Design review of a minibinder against a Coleophoma deaminase

The target is a CMP/dCMP-type deaminase domain-containing protein from Coleophoma, and the sequence used may cover just one domain.

Target sequence: MAARSLTATHLNLIEVANKTIDAVPPHSTTEARTTDHTCAAAALASDGRIFTGVNMFHYSTSLCAENTVLAKAAEAGVASAYSPGLARPTEESPVAEAEQRPAELVLMVAVLSEGRGVISPCGRCRQIMVDYHPGIEVLVLDSDTGDIKAVGIKDLLPYAWVPKKW

Starting binder, 80 residues: QNLFDRLMKTFSKYPRLSVQLLKVMKNYLEDVKQDPDASKEEVKEAKEDVYNYVQQLRDKFKDHPKIQKLLKEIEEVIYQ

Predicted starting complex, target first:
């Protein structure tokens, strides 16, 4: 597991995610929900841009806040592992310098509307992030200690399924 | 104003996030106290900043046993 102390960058992103959920109108009653927005996420790109989103809790298919953030970043031209213009180092071209690559997502956090705490990503979001952004770090909650930690996505889904063909 | 001042204004309304922030402050203070490169003035300033936040939260969350326990733990870090 990664560092014990959080950086200013980590804390600023938590604040952005928290403010994102502040903008969502209050939910209705405490009745059983079939549709709603219950969390927000924020992500930082390597070029300093920040993308935010809320989840869609819906009876037909739910969409996690992390997914809406990934979609917004892609629309804005932030690279993923599947971006056509993102060059990977090869034996013939071993140099891969960050300043010569398109921006990519480097940090993600999600915040729950109820109580406003940082939450760890669900298993579906871990698979999506490891596929699209294998270098991303995620702020997670260690529920045993209550600490927030920054963890590489690969550590959140060890032995992840890897698509052989795309 | 430092990062904790801004975050405390935003987060103190929410018990779960306040617990998480208090743990961040506790770890920060422990790290500053153990840092051989930190000056005595830096340690004193960190203690004073954290102390002020503990006092702001004490009355606000006086009916929250988990938060009160954490506030006491942080005070112990301040005074040792």
């Amino acid at each position: 597991m990664a560092a014990r102390s959080l950086t200013a960058t980590h804390l600023n992103l938590i604040e952005v995610a928290n403010k994102t959920i502040d903008a969502v109108p209050p939910h209705s009653t405490t009745e059983a929900r079939t549709t709603d927005h219950t969390c927000a996420a924020a992500a930082l790109a390597s070029d300093g841009r920040i993308f935010t989103g809320v989840n869609m809790f819906h009876y037909s298919t739910s969409l996690c806040a992390e997914n809406t953030v990934l979609a917004k970043a892609a629309e804005a031209g932030v690279a993923s592992a599947y971006s056509p213009g993102l060059a990977r180092p090869t034996e013939e071209s071993p140099v891969a310098e960050a300043e010569q690559r398109p921006a990519e997502l480097v940090l993600m956090v999600a915040v729950l509307s109820e109580g406003r705490g940082v939450i760890s990503p669900c298993g579906r979001c871990r698979q999506i992030m490891v596929d699209y952004h294998p270098g991303i770090e995620v702020l997670v909650l260690d529920s045993d200690t209550g600490d927030i930690k920054a963890v590489g996505i690969k550590d959140l889904l060890p032995y992840a399924w890897v698509p052989k063909k795309w | 104003q430092n990062l904790f001042d801004r975050l405390m204004k935003t987060f103190s309304k929410y018990p779960r996030l306040s617990v998480q922030l208090l743990k961040v402050m506790k770890n920060y203070l422990e790290d500053v106290k153990q840092d051989p490169d930190a000056s005595k003035e830096e340690v004193k300033e960190a203690k004073e900043d954290v102390y002020n936040y503990v006092q702001q939260l004490r009355d606000k969350f006086k009916d929250h046993p988990k938060i009160q326990k954490l506030l006491k733990e942080i005070e112990e870090v301040i005074y040792q």

The site comprises the target's N-terminal helix and lead-in (L6 to K19), a loop (G115 to V118), and a loop running into a strand (T145 to I148). All structures and binding effects here were computed, and none was measured. Each mutant carried swaps in the binder and was compared with the baseline, the best design up to that point. The first baseline was the starting binder, which had no reliable pose on the target.

Binding-wise, the L17Y/K23E mutant was predicted to be impaired. It enlarged a hydrophobic side chain and reversed a charge in the binder's second helix. Neither version docked convincingly, so no contact could explain the decline.

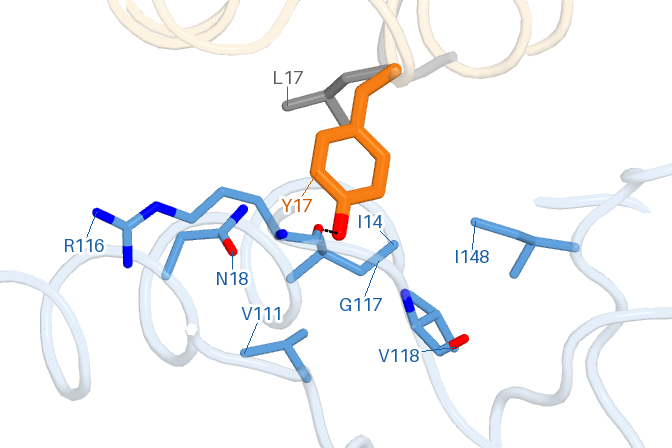
L17Y near target I14, N18 and R116, with the old binder laid onto the new pose, the old side chain gray, the new one orange and target residues blue. Throughout, dashed lines are the polar contacts of just the one model drawn; the discussion ignores those that don't recur across predictions.

The Y14E/R16Q/K23N/D31Q mutant, modelled with the target, was seemingly a weaker binder. It lost an aromatic ring in the loop after the first helix and three charges in the second. Its placement stayed uncertain, and no single swap could be blamed.

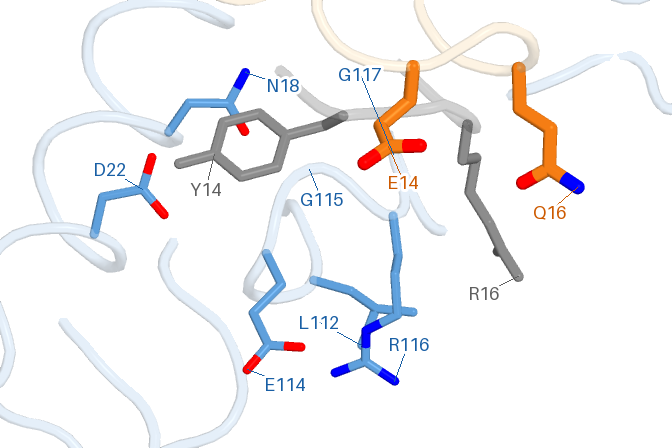
Y14E and R16Q with target N18, G115, R116 and G117.

Predicted binding after K60Q remained comparable. Removing this charge from the third helix left the pose unresolved, and the baseline stood.

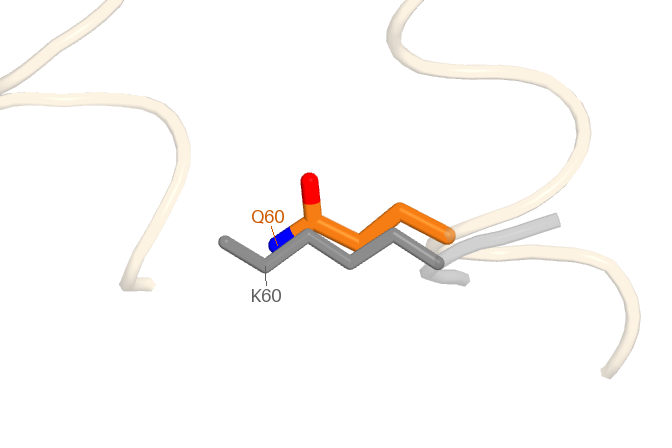
K60Q, with no target residue close enough to draw.

For R6S/F11R, the prediction was impaired binding. The first helix gave up an arginine at one position and gained one in place of an aromatic ring at another, again with no trustworthy interface to interpret.

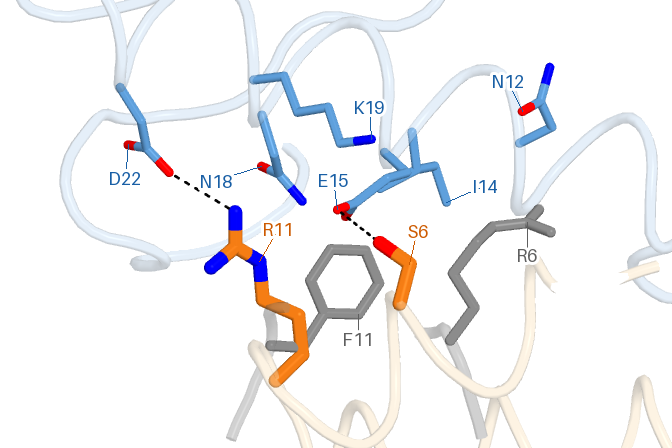
R6S and F11R with target N12, I14, E15 and N18.

The Y14F/L17V/Q20H/K23R mutant appeared to bind more weakly in the model. These fairly conservative swaps in the loop and second helix produced no settled pose, leaving the cause unknown.

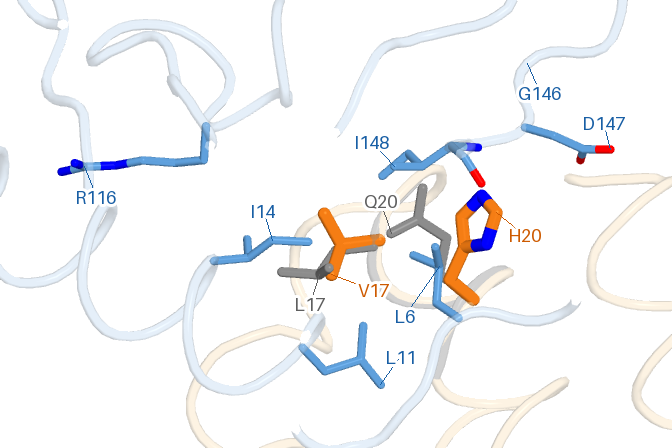
L17V and Q20H near target L6, I14, D147 and I148, with the old binder laid onto the new pose.

Predicted binding after Y28E improved, and this mutant became the baseline. A credible pose emerged, although the new glutamate in the second helix only grazed target A8. So faint a contact did not explain the gain. The bulky tyrosine may have hindered docking.

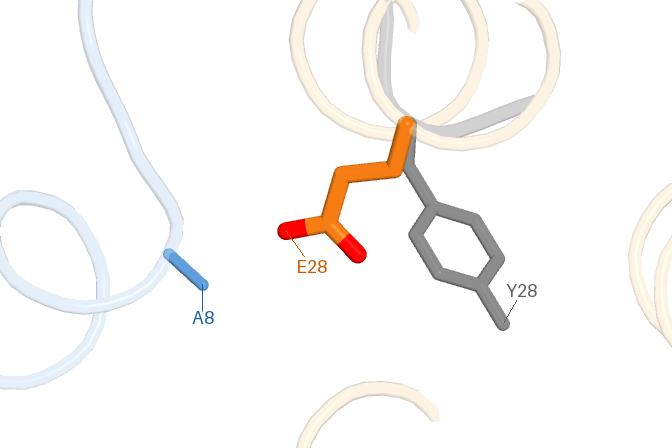
Y28E beside target A8, with the old binder laid onto the new pose.

The F11V/Y14F mutant was predicted to be impaired. In the baseline, binder F11 lay against L11, I14 and E15 of the target helix, and binder Y14 rested on target R116. The mutant no longer docked reliably. Valine probably reached too little of the helix, though the missing tyrosine hydroxyl could also have mattered.

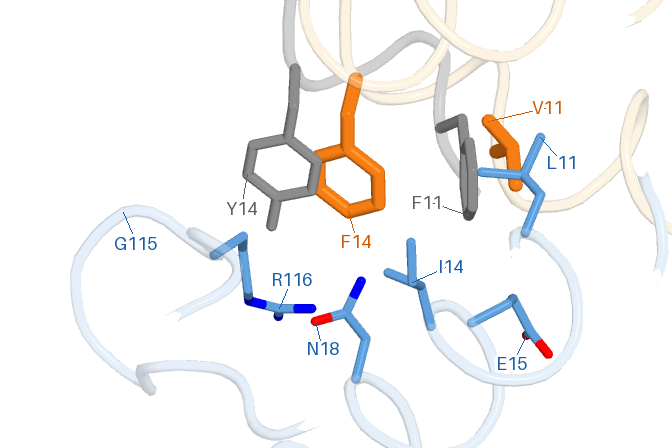
F11V and Y14F with target L11, I14, E15 and R116.

Modelled in the complex, D5A/T10S was seemingly a stronger binder, and both first-helix swaps were kept. Position 5 had no lasting target contact either way. S10 still lay against target E15 but lacked the threonine's hydrogen bond to it. Binder L3 left target A8, while binder L17 gained contact with target I14, and binder R16 met target L141 and hydrogen-bonded to the G146 backbone. This suggested a better seating of the second helix, attributable to neither swap alone.

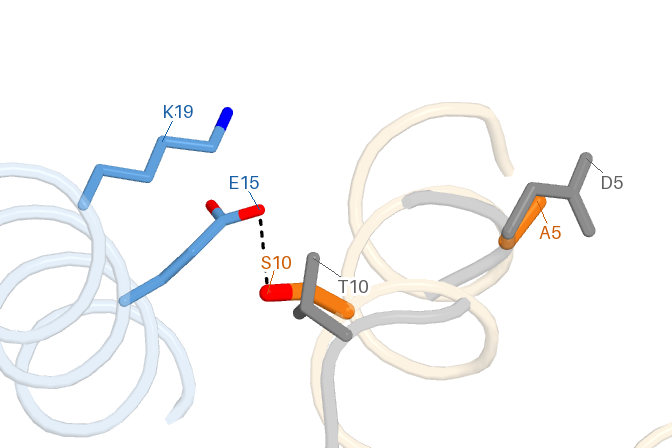
D5A and T10S with target E15 and K19.

Computed binding after F11Y deteriorated. The tyrosine stayed against target L11 and hydrogen-bonded to its backbone, but lost the phenylalanine's packing with I14 and E15. Binder L3 returned to target A8, and the newly won contacts of binder R16 and L17 disappeared. Accommodating the hydroxyl apparently shifted the binder, costing more than the hydrogen bond returned.

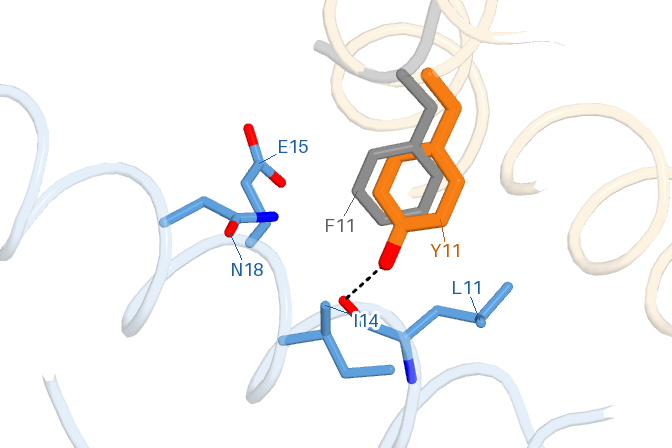
F11Y with target L11, I14, E15 and N18.

The R6Y/R16V/L17R/Q20N mutant was predicted to be severely impaired. Binder R6 had formed a salt bridge with target E15 and a hydrogen bond with N12. Binder Q20 had packed against target L6 and I148 and hydrogen-bonded to D147. With these replaced, along with the interface residues R16 and L17, no dependable pose remained, and the damage could not be apportioned.

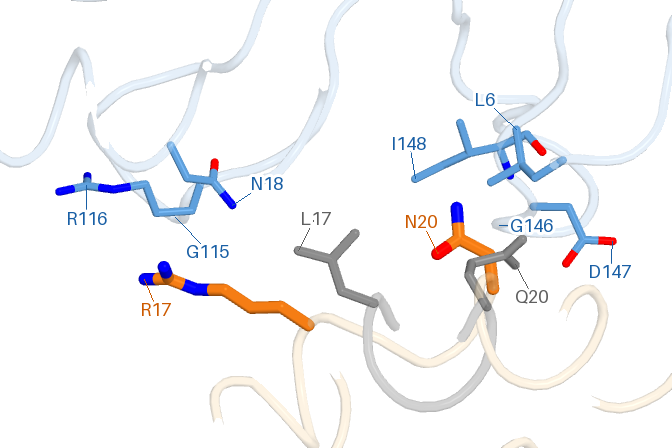
L17R and Q20N near target L6, N18, R116 and I148, with the mutant laid onto the earlier pose.

In the model, R16L/L17Q was a much weaker binder. L16 made no persistent contact where arginine had reached target L141 and G146. Q17 traded packing against target I14 for a hydrogen bond to N18. Binder Y14 also left target R116, although binder Q20 gained a hydrogen bond to the G146 backbone. The pair plausibly put a nonpolar group beside exposed backbone and a polar one beside a hydrophobic patch.

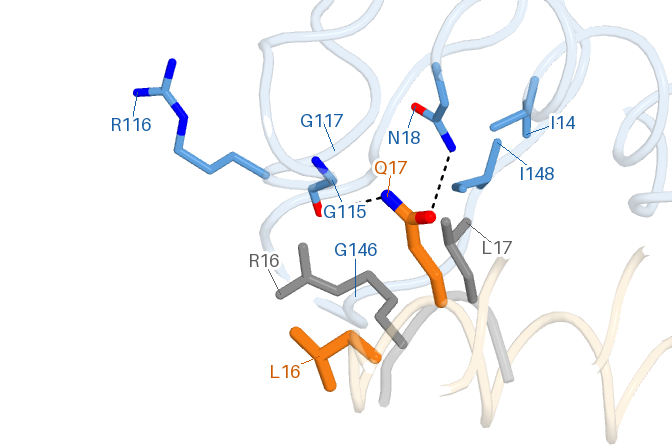
R16L and L17Q with target I14, N18, R116 and G146.

Predicted binding after R16H improved, making this the baseline. Histidine gave up target L141 and G146 and hydrogen-bonded instead to the backbone of G115 and R116. Binder Q20 gained hydrogen bonds to the backbone of target G146 and I148. The compact polar ring seemed to suit the glycine-rich loop, and may have left Q20 more room.

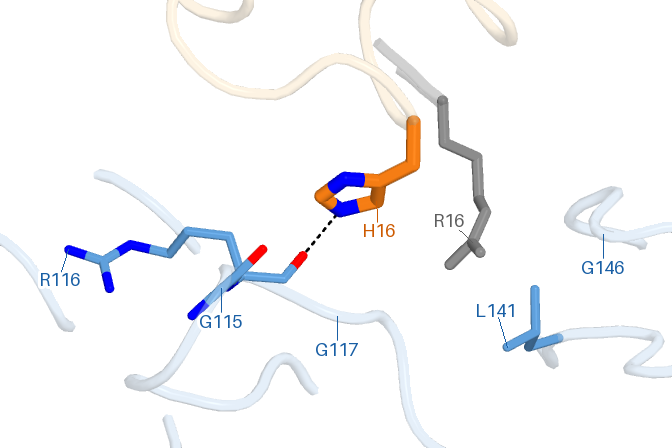
R16H with target G115, R116, L141 and G146.

The Q20E mutant was predicted to bind about as well as the baseline and was not kept. Glutamate retained the packing against target L6 and I148 and the bond to the I148 backbone. It lost the hydrogen bonds to G146 and D147 and put a like charge near D147, while binder H16 let go of target G115. In apparent compensation, K66 in the binder's fourth helix formed a salt bridge with target D147 and a hydrogen bond to the T145 backbone.

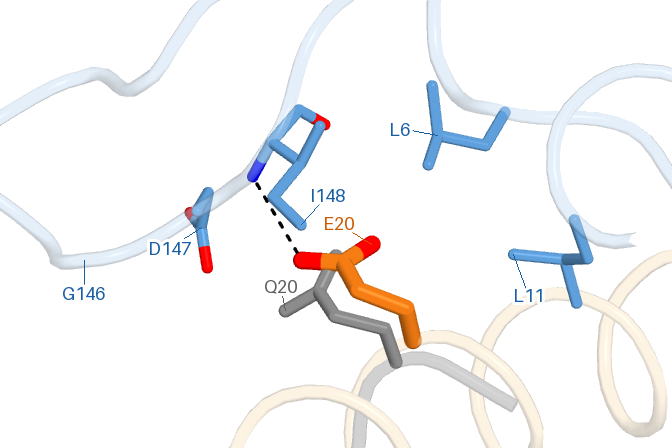
Q20E with target L6, G146, D147 and I148.

Modelled with the target, V32L was seemingly no different as a binder. Neither side chain at this second-helix position engaged the target consistently, and the baseline stood.

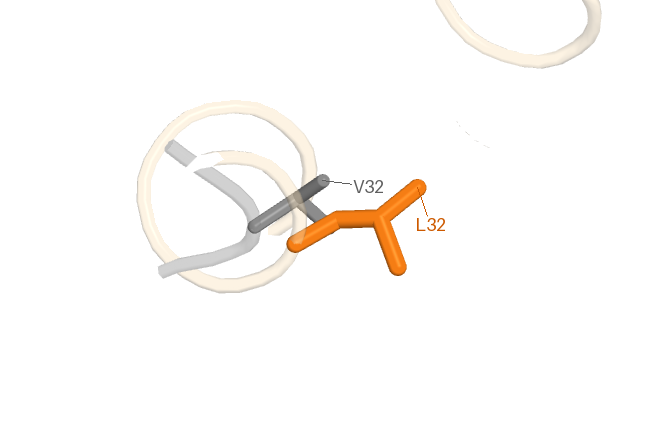
V32L, with no target residue within drawing range.

Predicted binding after R6Y deteriorated sharply. Tyrosine still packed against target E15 but lost the arginine's salt bridge to it and the hydrogen bond to N12. Those polar links evidently outweighed any repulsion between the arginine and target K19. This swap alone might account for much of the earlier R6Y/R16V/L17R/Q20N decline.

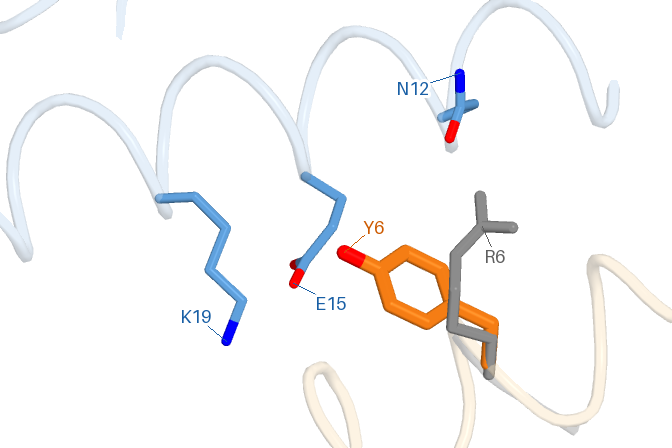
R6Y with target N12, E15 and K19.

Binding-wise, Q20E/E45Q/K62P/L71A was predicted to be improved, and all four swaps were carried forward. E20 made the same contacts as it had alone. The other positions, in the third helix, the following loop and the fourth helix, had no sustained target contact before or after. Binder S10 gained a hydrogen bond to target N18, binder K66 gained one to the T145 backbone, and binder V24 moved from target L6 to A8. Binder R6 lost its packing against target E15, and binder H16 its bond to G115. Since Q20E alone had been neutral, the other swaps presumably helped indirectly, perhaps by adjusting the helical bundle.

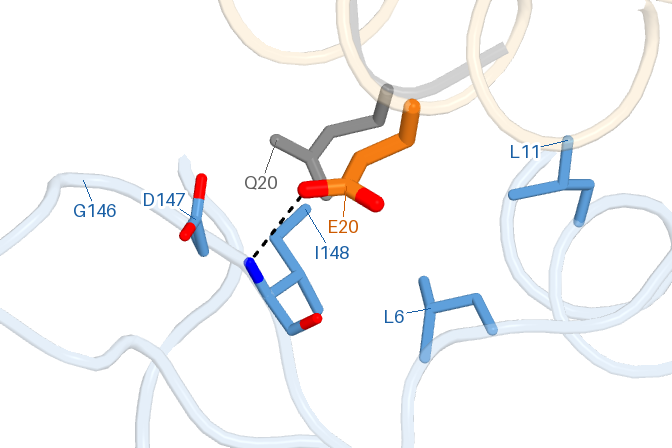
Q20E from the combined mutant, with target L6, G146, D147 and I148.

The K44Q mutant looked no different as a binder in the model. This third-helix position held no regular contact with the target as lysine or glutamine, and the swap was dropped.

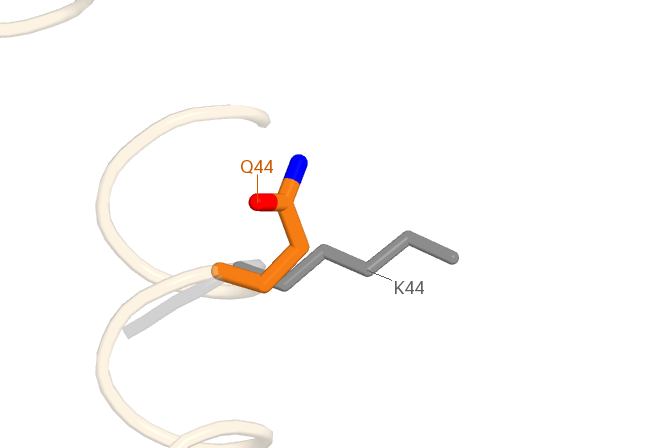
K44Q, with no target residue near enough to show.

Predicted binding after Q1S/S12A remained comparable. Neither the N-terminal residue nor position 12 in the first helix engaged the target steadily in either form, so the baseline stayed.

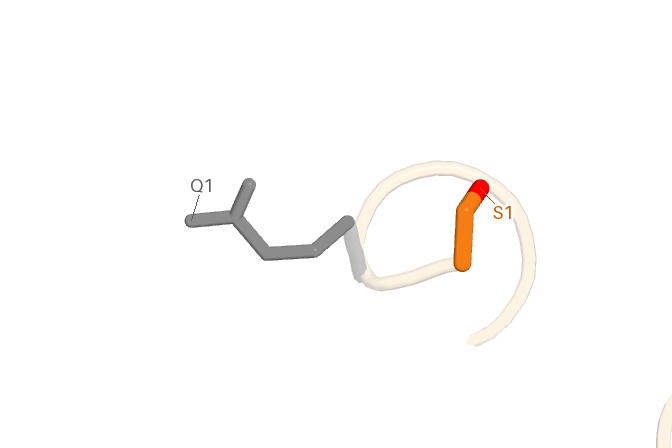
Q1S, with no target residue close enough to appear.

The best design overall carried D5A/T10S/R16H/Q20E/Y28E/E45Q/K62P/L71A. It was predicted to bind far better than the start, with a confidently modelled interface.

Final binder: QNLFARLMKSFSKYPHLSVELLKVMKNELEDVKQDPDASKEEVKQAKEDVYNYVQQLRDKFPDHPKIQKLAKEIEEVIYQ

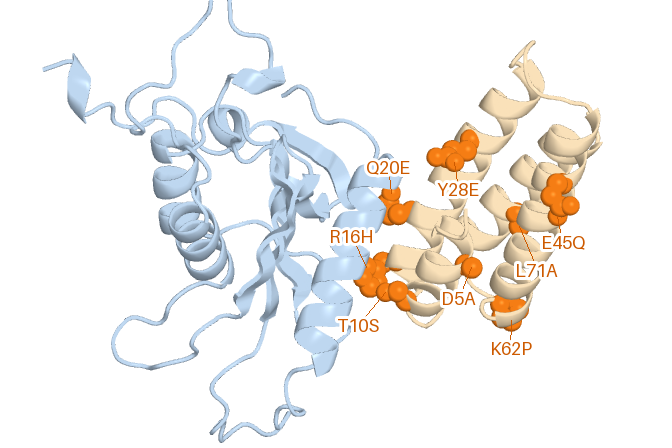
The whole final complex, with the target pale blue, the binder pale orange and side chains that differ from the start as orange spheres.

The predictions favored a hydrophobic core against the target's N-terminal helix. Binder F11 covered target L11, I14 and E15, supported by binder L7 and L21 on L11, binder L17 on I14, and binder V24 on T7, A8 and L11. Beside this core they favored arginine at binder position 6, linking to target N12 and E15. A small hydroxyl at position 10 reached target N18, though serine was never tested alone.

At the target's glycine-rich loop, the models preferred histidine at binder position 16, bonding to the R116 backbone, with binder Y14 lying against G115 and R116. At the strand, position 20 accepted glutamine or glutamate to pack against target L6 and I148 and bond to the I148 backbone. Binder K23 and K66 paired with target D147 in the final model, plausibly offsetting the charge of E20.

The clearest things to avoid, by prediction, were tyrosines at binder positions 6, 11 and 28. Replacing Y14 or L17, or making position 16 aliphatic, also accompanied predicted losses, but only in combined mutants, so those warnings are less certain.